# Reshaping a minibinder against a TACK group response regulator

The starting design was a helical minibinder of 92 residues, modelled with its second and third helices against a response regulator from the TACK group of archaea. Every structure and binding effect described here was computed, and none was measured.

Target sequence: MKKHFFRILIIDDSNAMRYLLRQIIDRNDITPYVEDAPNGIIGIEKFIQFKPDLVILDLRMPDIDGLDVLKKMQELNPSSYVIVISSSTAKIDTQDAMKYGACDYIVKPFDRNEIAFKIIKALREKARNDQMKEYITSLNSTIK

Starting binder: SRLERLRREALEIIRRSPPLTRETFANHVQAIMDAREAGEDVAKPLRFVEKAFRRRAKKAGVSAPTLRELEELLSDKEEGERFYAEIAALRR

Here is the predicted structure of the unmutated complex.
Amino acid sequence: MKKHFFRILIIDDSNAMRYLLRQIIDRNDITPYVEDAPNGIIGIEKFIQFKPDLVILDLRMPDIDGLDVLKKMQELNPSSYVIVISSSTAKIDTQDAMKYGACDYIVKPFDRNEIAFKIIKALREKARNDQMKEYITSLNSTIK
Amino acid sequence: SRLERLRREALEIIRRSPPLTRETFANHVQAIMDAREAGEDVAKPLRFVEKAFRRRAKKAGVSAPTLRELEELLSDKEEGERFYAEIAALRR
């Protein structure tokens, strides 16, 4: 099984939040490959170009609804994992995000350790799922 | 013998780390080795792993002079690759 570094895309309109998330990823030695986007349009563009394993998506952005961004990303690549960031007053948004395929959510205000744990958990599940898909593909290719 | 001592010390830093940290280092090192074989530029992920190693060595109480020696060892292509191969083997 080939090993690769994970690729993480952060989509959040807050400079402070993008900086915080980058610091959490760095301090926990998760991956050197991190991109961020300040809005949903740029986020979708980078999603296509960067091909992230995990997206951290804020639902509240000024240009487009974060749920629409989530739907679009899942249409483009259902194998990419998405953690959604929501406010404590947006319980319905969290439920909708999970319906549209988000793998987890983070509710503000949050603990840096909680964020790190959820990122690591998502990446491990993504890696496990990718390994299973490669195994199945390998079996099909060896059919004689 | 100095290189052997340094290599042994560096391996012990990783061995004494929590199991998840050891697995992460081994996975990252294997990813670098795979990327290098594929002809990809590995400068960025190498700097990332060296930074992560430095963070662990500092937590383990390694002195600044020893850290510089370890960084020199890791920057040498042949010795660095030898060390990384040993780290990847720790995944068992």

On the binder's second helix, Gln30, Ala31 and Asp34 lay along the target's N-terminal loop, while His28 and Ile32 met the target's Phe5. On the third helix, Phe48 covered the target's loop from Asp29 to Pro32, and Lys51 and Arg55 formed salt bridges with an acidic patch made of the target's Asp26 and Asp29.

In each trial, a script made substitutions in the best design so far, the parent sequence. Substitutions always refer to the binder.

## Trial 1: glutamine 30 to lysine, lysine 51 to phenylalanine, arginine 55 to lysine

From what the model said, these three substitutions likely diminished binding. Lys30 still rested against the target's Lys3, but Phe51 gave up the salt bridge to the target's Asp26. Lys55 kept its bridge to the target's Asp29 and reached Asp26 only through the backbone. Leaving Asp26 without a charged partner was a plausible cost, though no single substitution could be blamed.

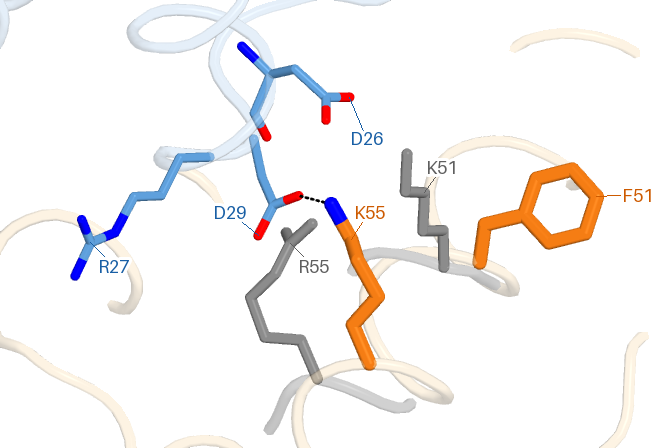
Arginine 55 to lysine and lysine 51 to phenylalanine near the target's Asp26, Arg27 and Asp29, with old side chains gray, new ones orange and target residues blue. The close-ups each come from a single predicted structure, whose polar contacts are dashed; the text counts only contacts that most of the models share.

## Trial 2: asparagine 27 to leucine

With leucine installed, the design was predicted to be an inferior binder. Asn27 had only grazed the target's Lys3, whereas leucine settled against the target's Phe6. Meanwhile the binder's Ala31 and Asp34 lost their hold on Lys3, so the new hydrophobic contact may have come at the expense of the fit along that loop.

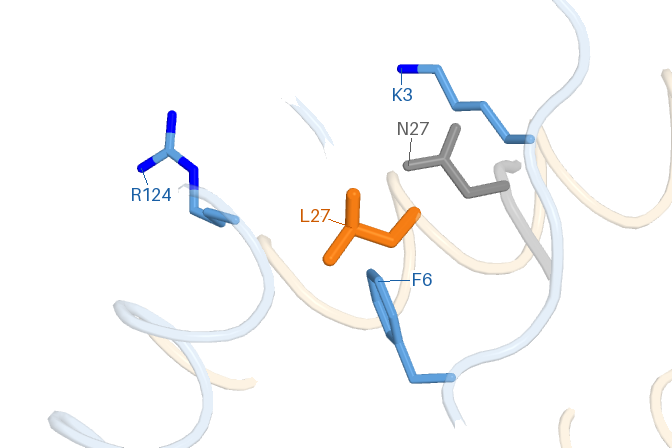
Asparagine 27 to leucine, with the target's Lys3, Phe6 and Arg124.

## Trial 3: arginine 55 to tyrosine

This substitution greatly weakened predicted binding, and the model could no longer place the binder with confidence. Arg55 had bridged both Asp26 and Asp29 of the target. A neutral tyrosine cannot form salt bridges, which suggested that the acidic patch needed a positive partner here.

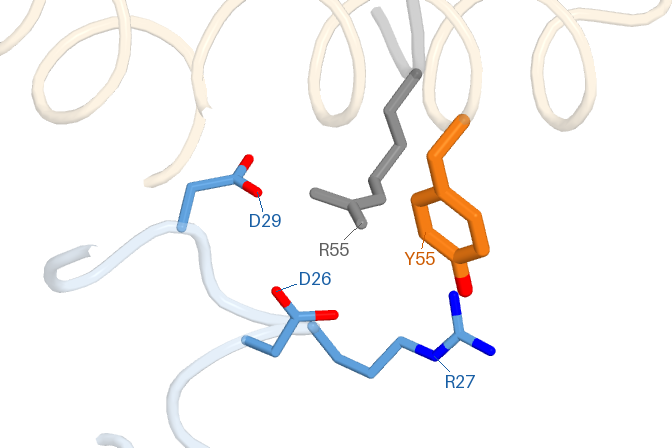
Arginine 55 to tyrosine, with the target's Asp26, Arg27 and Asp29.

## Trial 4: asparagine 27 to glutamine, alanine 31 to tyrosine, lysine 44 to arginine

With these substitutions made, binding was likely to be far poorer. No reliable arrangement of the complex emerged, so there were no new contacts to inspect. Ala31 had nestled against the target's Lys3, His4 and Phe5, where a tyrosine might not fit, but the other two substitutions could also have contributed.

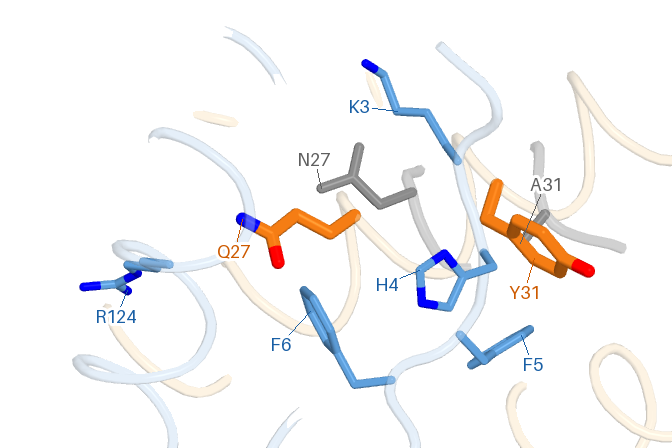
Alanine 31 to tyrosine and asparagine 27 to glutamine, with the target's Lys3, His4, Phe5, Phe6 and Arg124.

## Trial 5: alanine 38 to arginine

The model indicated that arginine likely enhanced binding. Ala38, on the second helix, had made no lasting contact, while the longer arginine brushed the target's Lys2, Lys3 and His4. Further back along the helix, the binder's Leu20 gained the target's Phe117 and Ile120, and its Thr24 gained the target's Phe6. Arginine's own contacts were light, so the benefit may have come from how the whole helix sat. This design became the parent sequence.

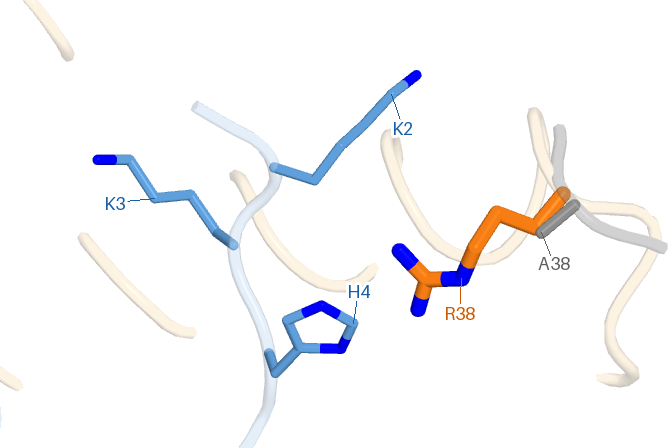
Alanine 38 to arginine, with the target's Lys2, Lys3 and His4.

## Trial 6: leucine 20 to phenylalanine

Carrying phenylalanine, the design was expected to bind less well than the parent sequence. Leu20 had touched both Phe117 and Ile120 on a target helix, and the ring kept only Ile120. The binder's Thr24 also slipped off the target's Phe6 and Ile30. With these neighbours, the larger side chain apparently disturbed the local fit.

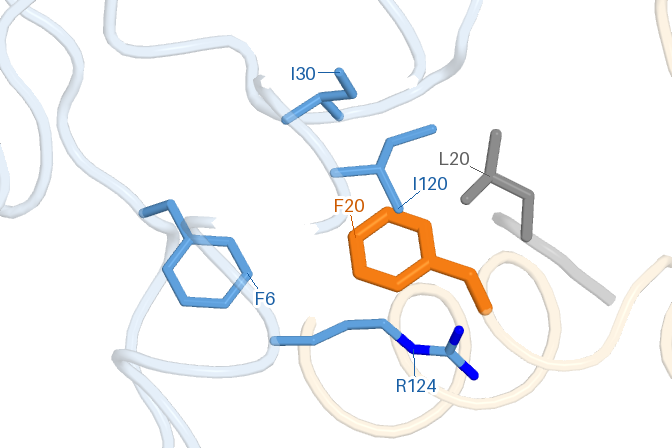
Leucine 20 to phenylalanine, with the old binder laid onto the new pose and the target's Phe6, Ile30, Ile120 and Arg124 drawn.

## Trial 7: lysine 44 to methionine

Methionine weakened binding in the prediction. Lys44, on the third helix, had lain across the target's Pro32 and Tyr33, and methionine retained only Tyr33. The binder's Thr24 lost its contacts too. Lysine's long carbon chain can serve as a packing surface, and here it seemed to fit better than a more hydrophobic replacement.

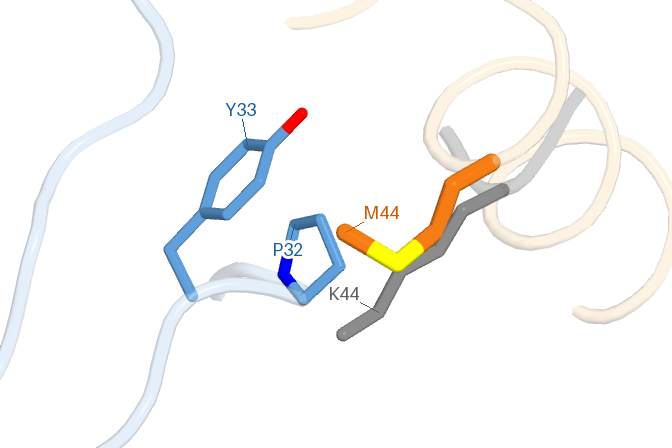
Lysine 44 to methionine, with the target's Pro32 and Tyr33.

## Trial 8: glutamine 30 to arginine, alanine 35 to arginine, arginine 56 to glutamine

Once these substitutions were made, binding was likely to be much poorer. Arg30 stayed against the target's Lys3, and Arg35 added a hydrogen bond to the target's Tyr33. Gln56, however, kept only a faint contact with the target's Asp29, where Arg56 had formed a salt bridge in the parent sequence. That loss was a reasonable suspect, though it was not tested alone.

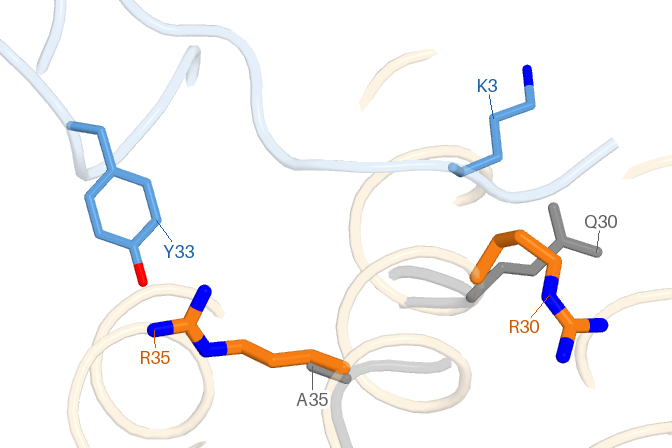
Glutamine 30 to arginine and alanine 35 to arginine, with the target's Lys3 and Tyr33.

## Trial 9: threonine 24 to alanine

According to the model, alanine likely diminished binding by a large margin. Thr24 had fitted against the target's Phe6 and Ile30, while alanine merely skimmed the target's Asp29. The binder's Leu20 also let go of the target's Phe117. Threonine's branched side chain probably filled a space that a lone methyl group could not.

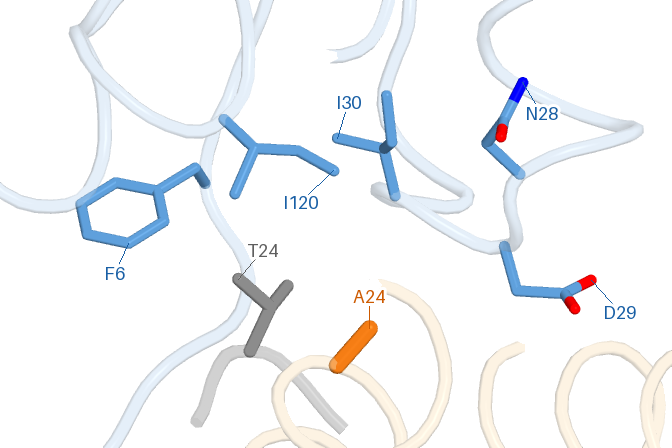
Threonine 24 to alanine, with the target's Phe6, Asn28, Asp29, Ile30 and Ile120.

## Trial 10: glutamate 37 to methionine

With methionine in place, the design was computed to be an inferior binder. Glu37 had formed a salt bridge with the target's Lys2, and methionine found no stable partner. Nothing else shifted appreciably, which pointed to the lost charge pair as the cause.

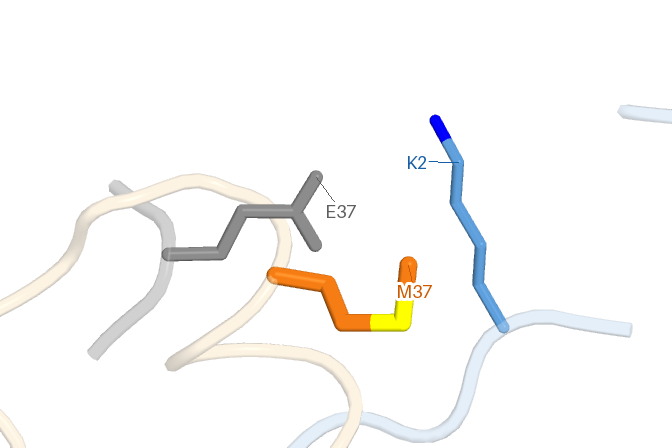
Glutamate 37 to methionine, with the target's Lys2.

## Trial 11: glutamate 37 to lysine, proline 45 to glutamine, arginine 91 to isoleucine

Together these substitutions weakened modelled binding. Gln45 kept proline's contact with the target's Phe5 and added a hydrogen bond to its Tyr33, and Ile91 removed a positive charge from beside the target's Lys3. Both looked helpful, but Lys37 forfeited the salt bridge to the target's Lys2, and the binder's Thr24 lost its packing. Their separate effects could not be told apart.

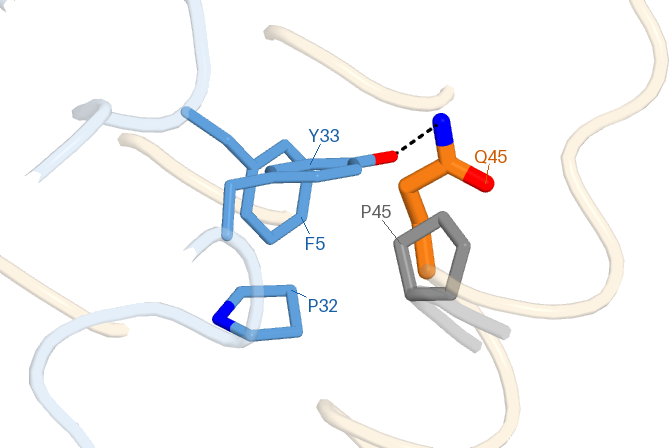
Proline 45 to glutamine, with the target's Phe5, Pro32 and Tyr33.

## Trial 12: leucine 20 to phenylalanine, histidine 28 to asparagine, glutamine 30 to arginine

With this trio of substitutions, binding was likely to be better. The binder's His28 had leaned on the target's Phe5, Ile30 and Thr31 and bonded to the backbone of Ile30. The smaller asparagine traded that packing for hydrogen bonds to the backbone of both Asp29 and Ile30, and the binder's Thr24 also bonded to the Asp29 backbone. Phe20 met the target's Asn28 and Ile120, while Arg30 remained against the target's Lys3.

Phenylalanine 20 had fared worse alone, so its effect may have depended on its neighbours, and no one substitution could take the credit. All three entered the parent sequence.

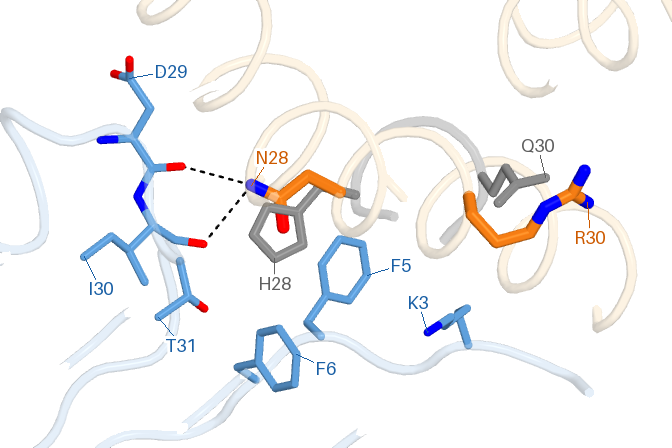
Histidine 28 to asparagine and glutamine 30 to arginine, with the target's Lys3, Phe5, Phe6, Asp29, Ile30 and Thr31.

## Trial 13: arginine 30 to isoleucine

By the model's account, isoleucine likely enhanced binding. Both side chains rested on the target's Lys3, but isoleucine offered a hydrophobic surface to lysine's carbon chain without bringing a like charge. The binder's Phe20 also gained the target's Ala116 and Phe117, along with a backbone hydrogen bond to its Arg124, although the binder's Thr24 lost some contacts. Either gain may have helped, and isoleucine was carried forward.

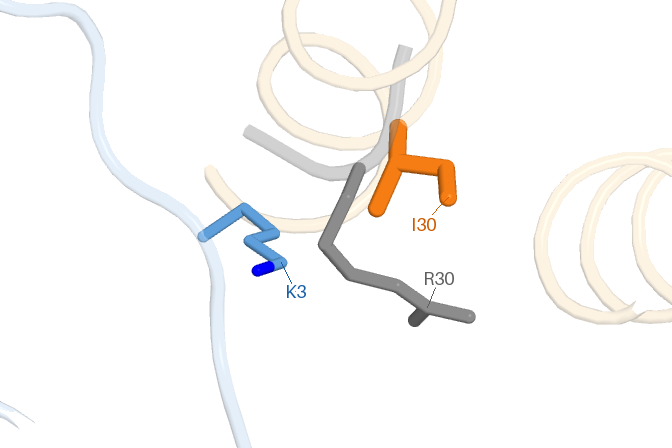
Arginine 30 to isoleucine, with the target's Lys3.

## Trial 14: threonine 21 to proline

With proline installed, the design was predicted to be a poorer binder. Thr21 had lightly touched the target's Asn28 and Ile120, and proline just as lightly touched Asn28 and Asp29. Next door, the binder's Phe20 lost the target's Ala116 and its bond to Arg124. Proline's constrained backbone may have repositioned this end of the helix.

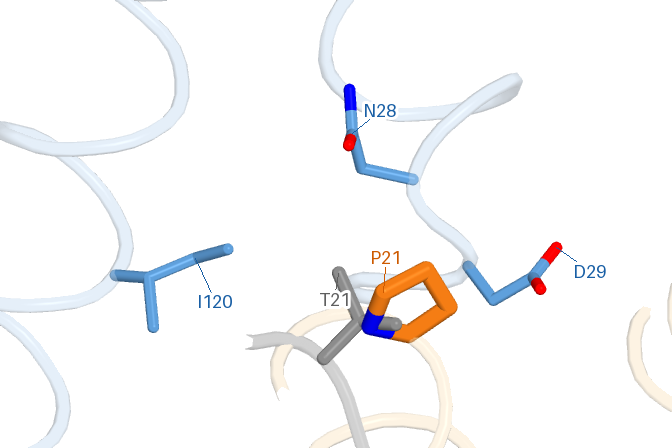
Threonine 21 to proline, with the target's Asn28, Asp29 and Ile120.

## Trial 15: aspartate 34 to serine

Serine reduced predicted binding. Asp34 had lain against the target's Lys2 and accepted a hydrogen bond from the backbone of its Lys3, whereas serine scarcely reached Lys3. A longer, negatively charged side chain evidently suited this basic loop better.

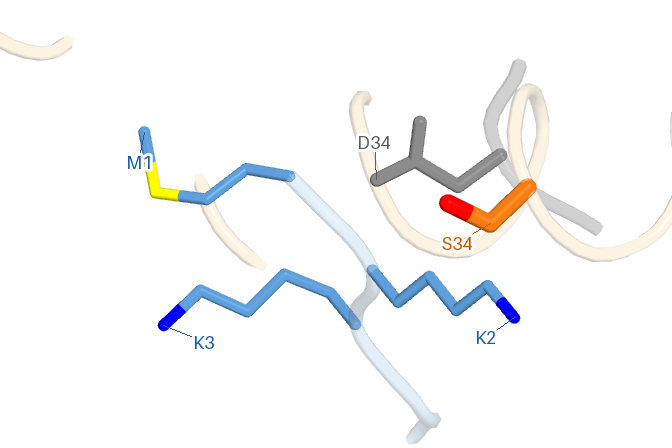
Aspartate 34 to serine, with the target's Met1, Lys2 and Lys3.

## Trial 16: isoleucine 30 to glutamate

With glutamate at this position, binding was likely to be poorer. An acid beside the target's Lys3 might have seemed ideal, yet glutamate only lay against it and formed no salt bridge. The binder's Phe20 and Asn28 also lost packing contacts. Since isoleucine had outdone both arginine and glutamate, hydrophobic contact appeared to matter more here than either charge.

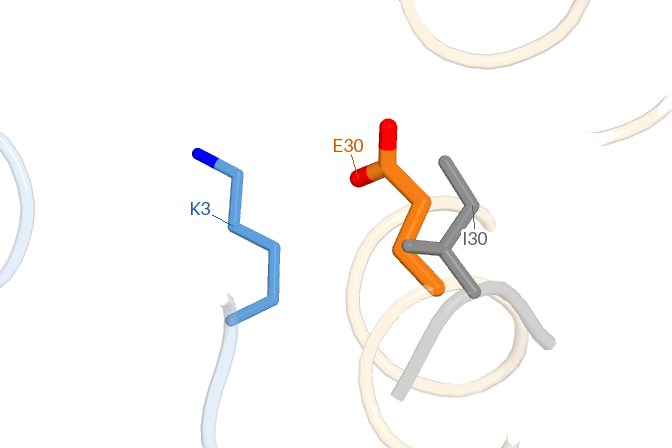
Isoleucine 30 to glutamate, with the target's Lys3.

## Trial 17: threonine 21 to valine

The model suggested that valine likely diminished binding. Like proline, it made only glancing contact with the target's Asn28 and Asp29, and the binder's Phe20 again lost its bond to the target's Arg124. Both replacements lacked threonine's hydroxyl, but the contacts at this position did not explain why that should matter.

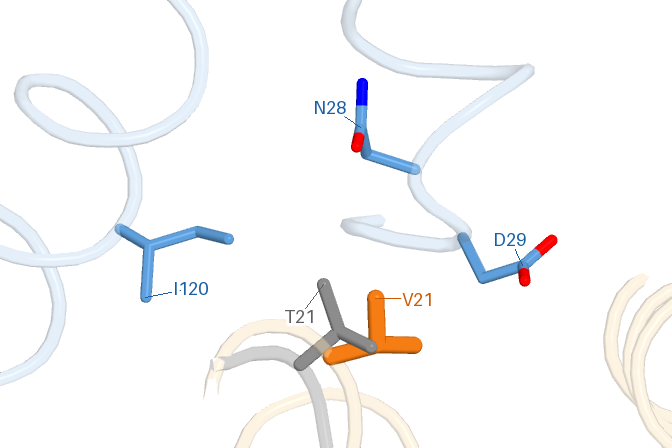
Threonine 21 to valine, with the target's Asn28, Asp29 and Ile120.

## Trial 18: alanine 31 to serine, glutamate 37 to lysine, lysine 44 to serine

With these substitutions installed, the design was expected to be a far inferior binder. Ser31 added hydrogen bonds to the backbone of the target's His4 and Phe5 but no longer touched Lys3. Lys37 lost the salt bridge to the target's Lys2, and Ser44 left the target's Pro32 and Tyr33 behind. The losses probably outweighed the new bonds, in line with the earlier single substitutions at positions 37 and 44.

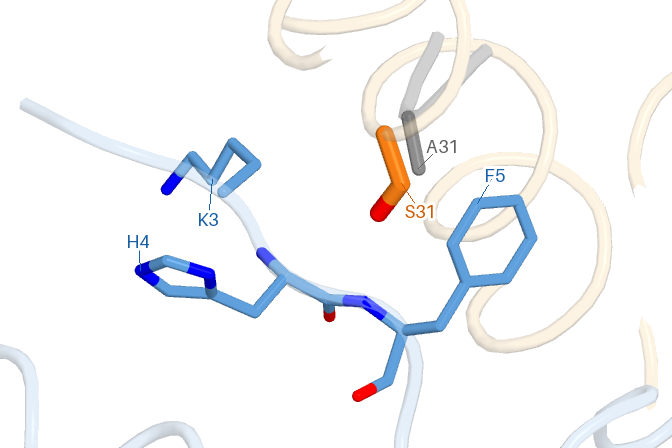
Alanine 31 to serine, with the target's Lys3, His4 and Phe5.

## The final design

The best design came from trial 13. It differed from the start by leucine 20 to phenylalanine, histidine 28 to asparagine, glutamine 30 to isoleucine and alanine 38 to arginine. It was predicted to bind far better than the start, and its interface was modelled with confidence.

Final binder: SRLERLRREALEIIRRSPPFTRETFANNVIAIMDARERGEDVAKPLRFVEKAFRRRAKKAGVSAPTLRELEELLSDKEEGERFYAEIAALRR

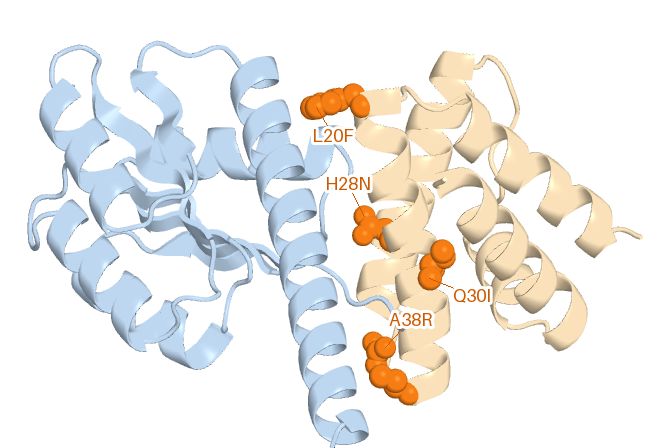
The whole final complex, with the target pale blue, the binder pale orange and the side chains that differ from the start as orange spheres.

## What this target wants from a binder

Along the target's basic N-terminal loop, the predictions favored acidic side chains at binder positions 34 and 37, a hydrophobic isoleucine at 30 and arginine at 38, which ended up hydrogen bonded to the target's His4. Alanine stayed at 31, though its replacements were tried only in combinations.

At the target's Asp26 and Asp29, they favored positive charge, most clearly Arg55 and, on less direct evidence, Lys51 and Arg56. Between these charged regions, the target's Phe5 and its loop from Asp29 to Tyr33 called for close packing by the binder's Thr24 and Lys44, and suited the backbone hydrogen bonds of the binder's Asn28. The binder's Ile32 and Phe48 also sat here but were never varied. Position 20 supplied a hydrophobic side chain to the target helix around Ile120, with phenylalanine favored only alongside the substitutions at 28 and 30.

The predictions argued against removing the salt bridges at 37 and 55, shortening the side chains at 24 and 34, and placing leucine at 27 or proline or valine at 21. A new hydrogen bond or hydrophobic contact was rarely enough when existing contacts were lost with it.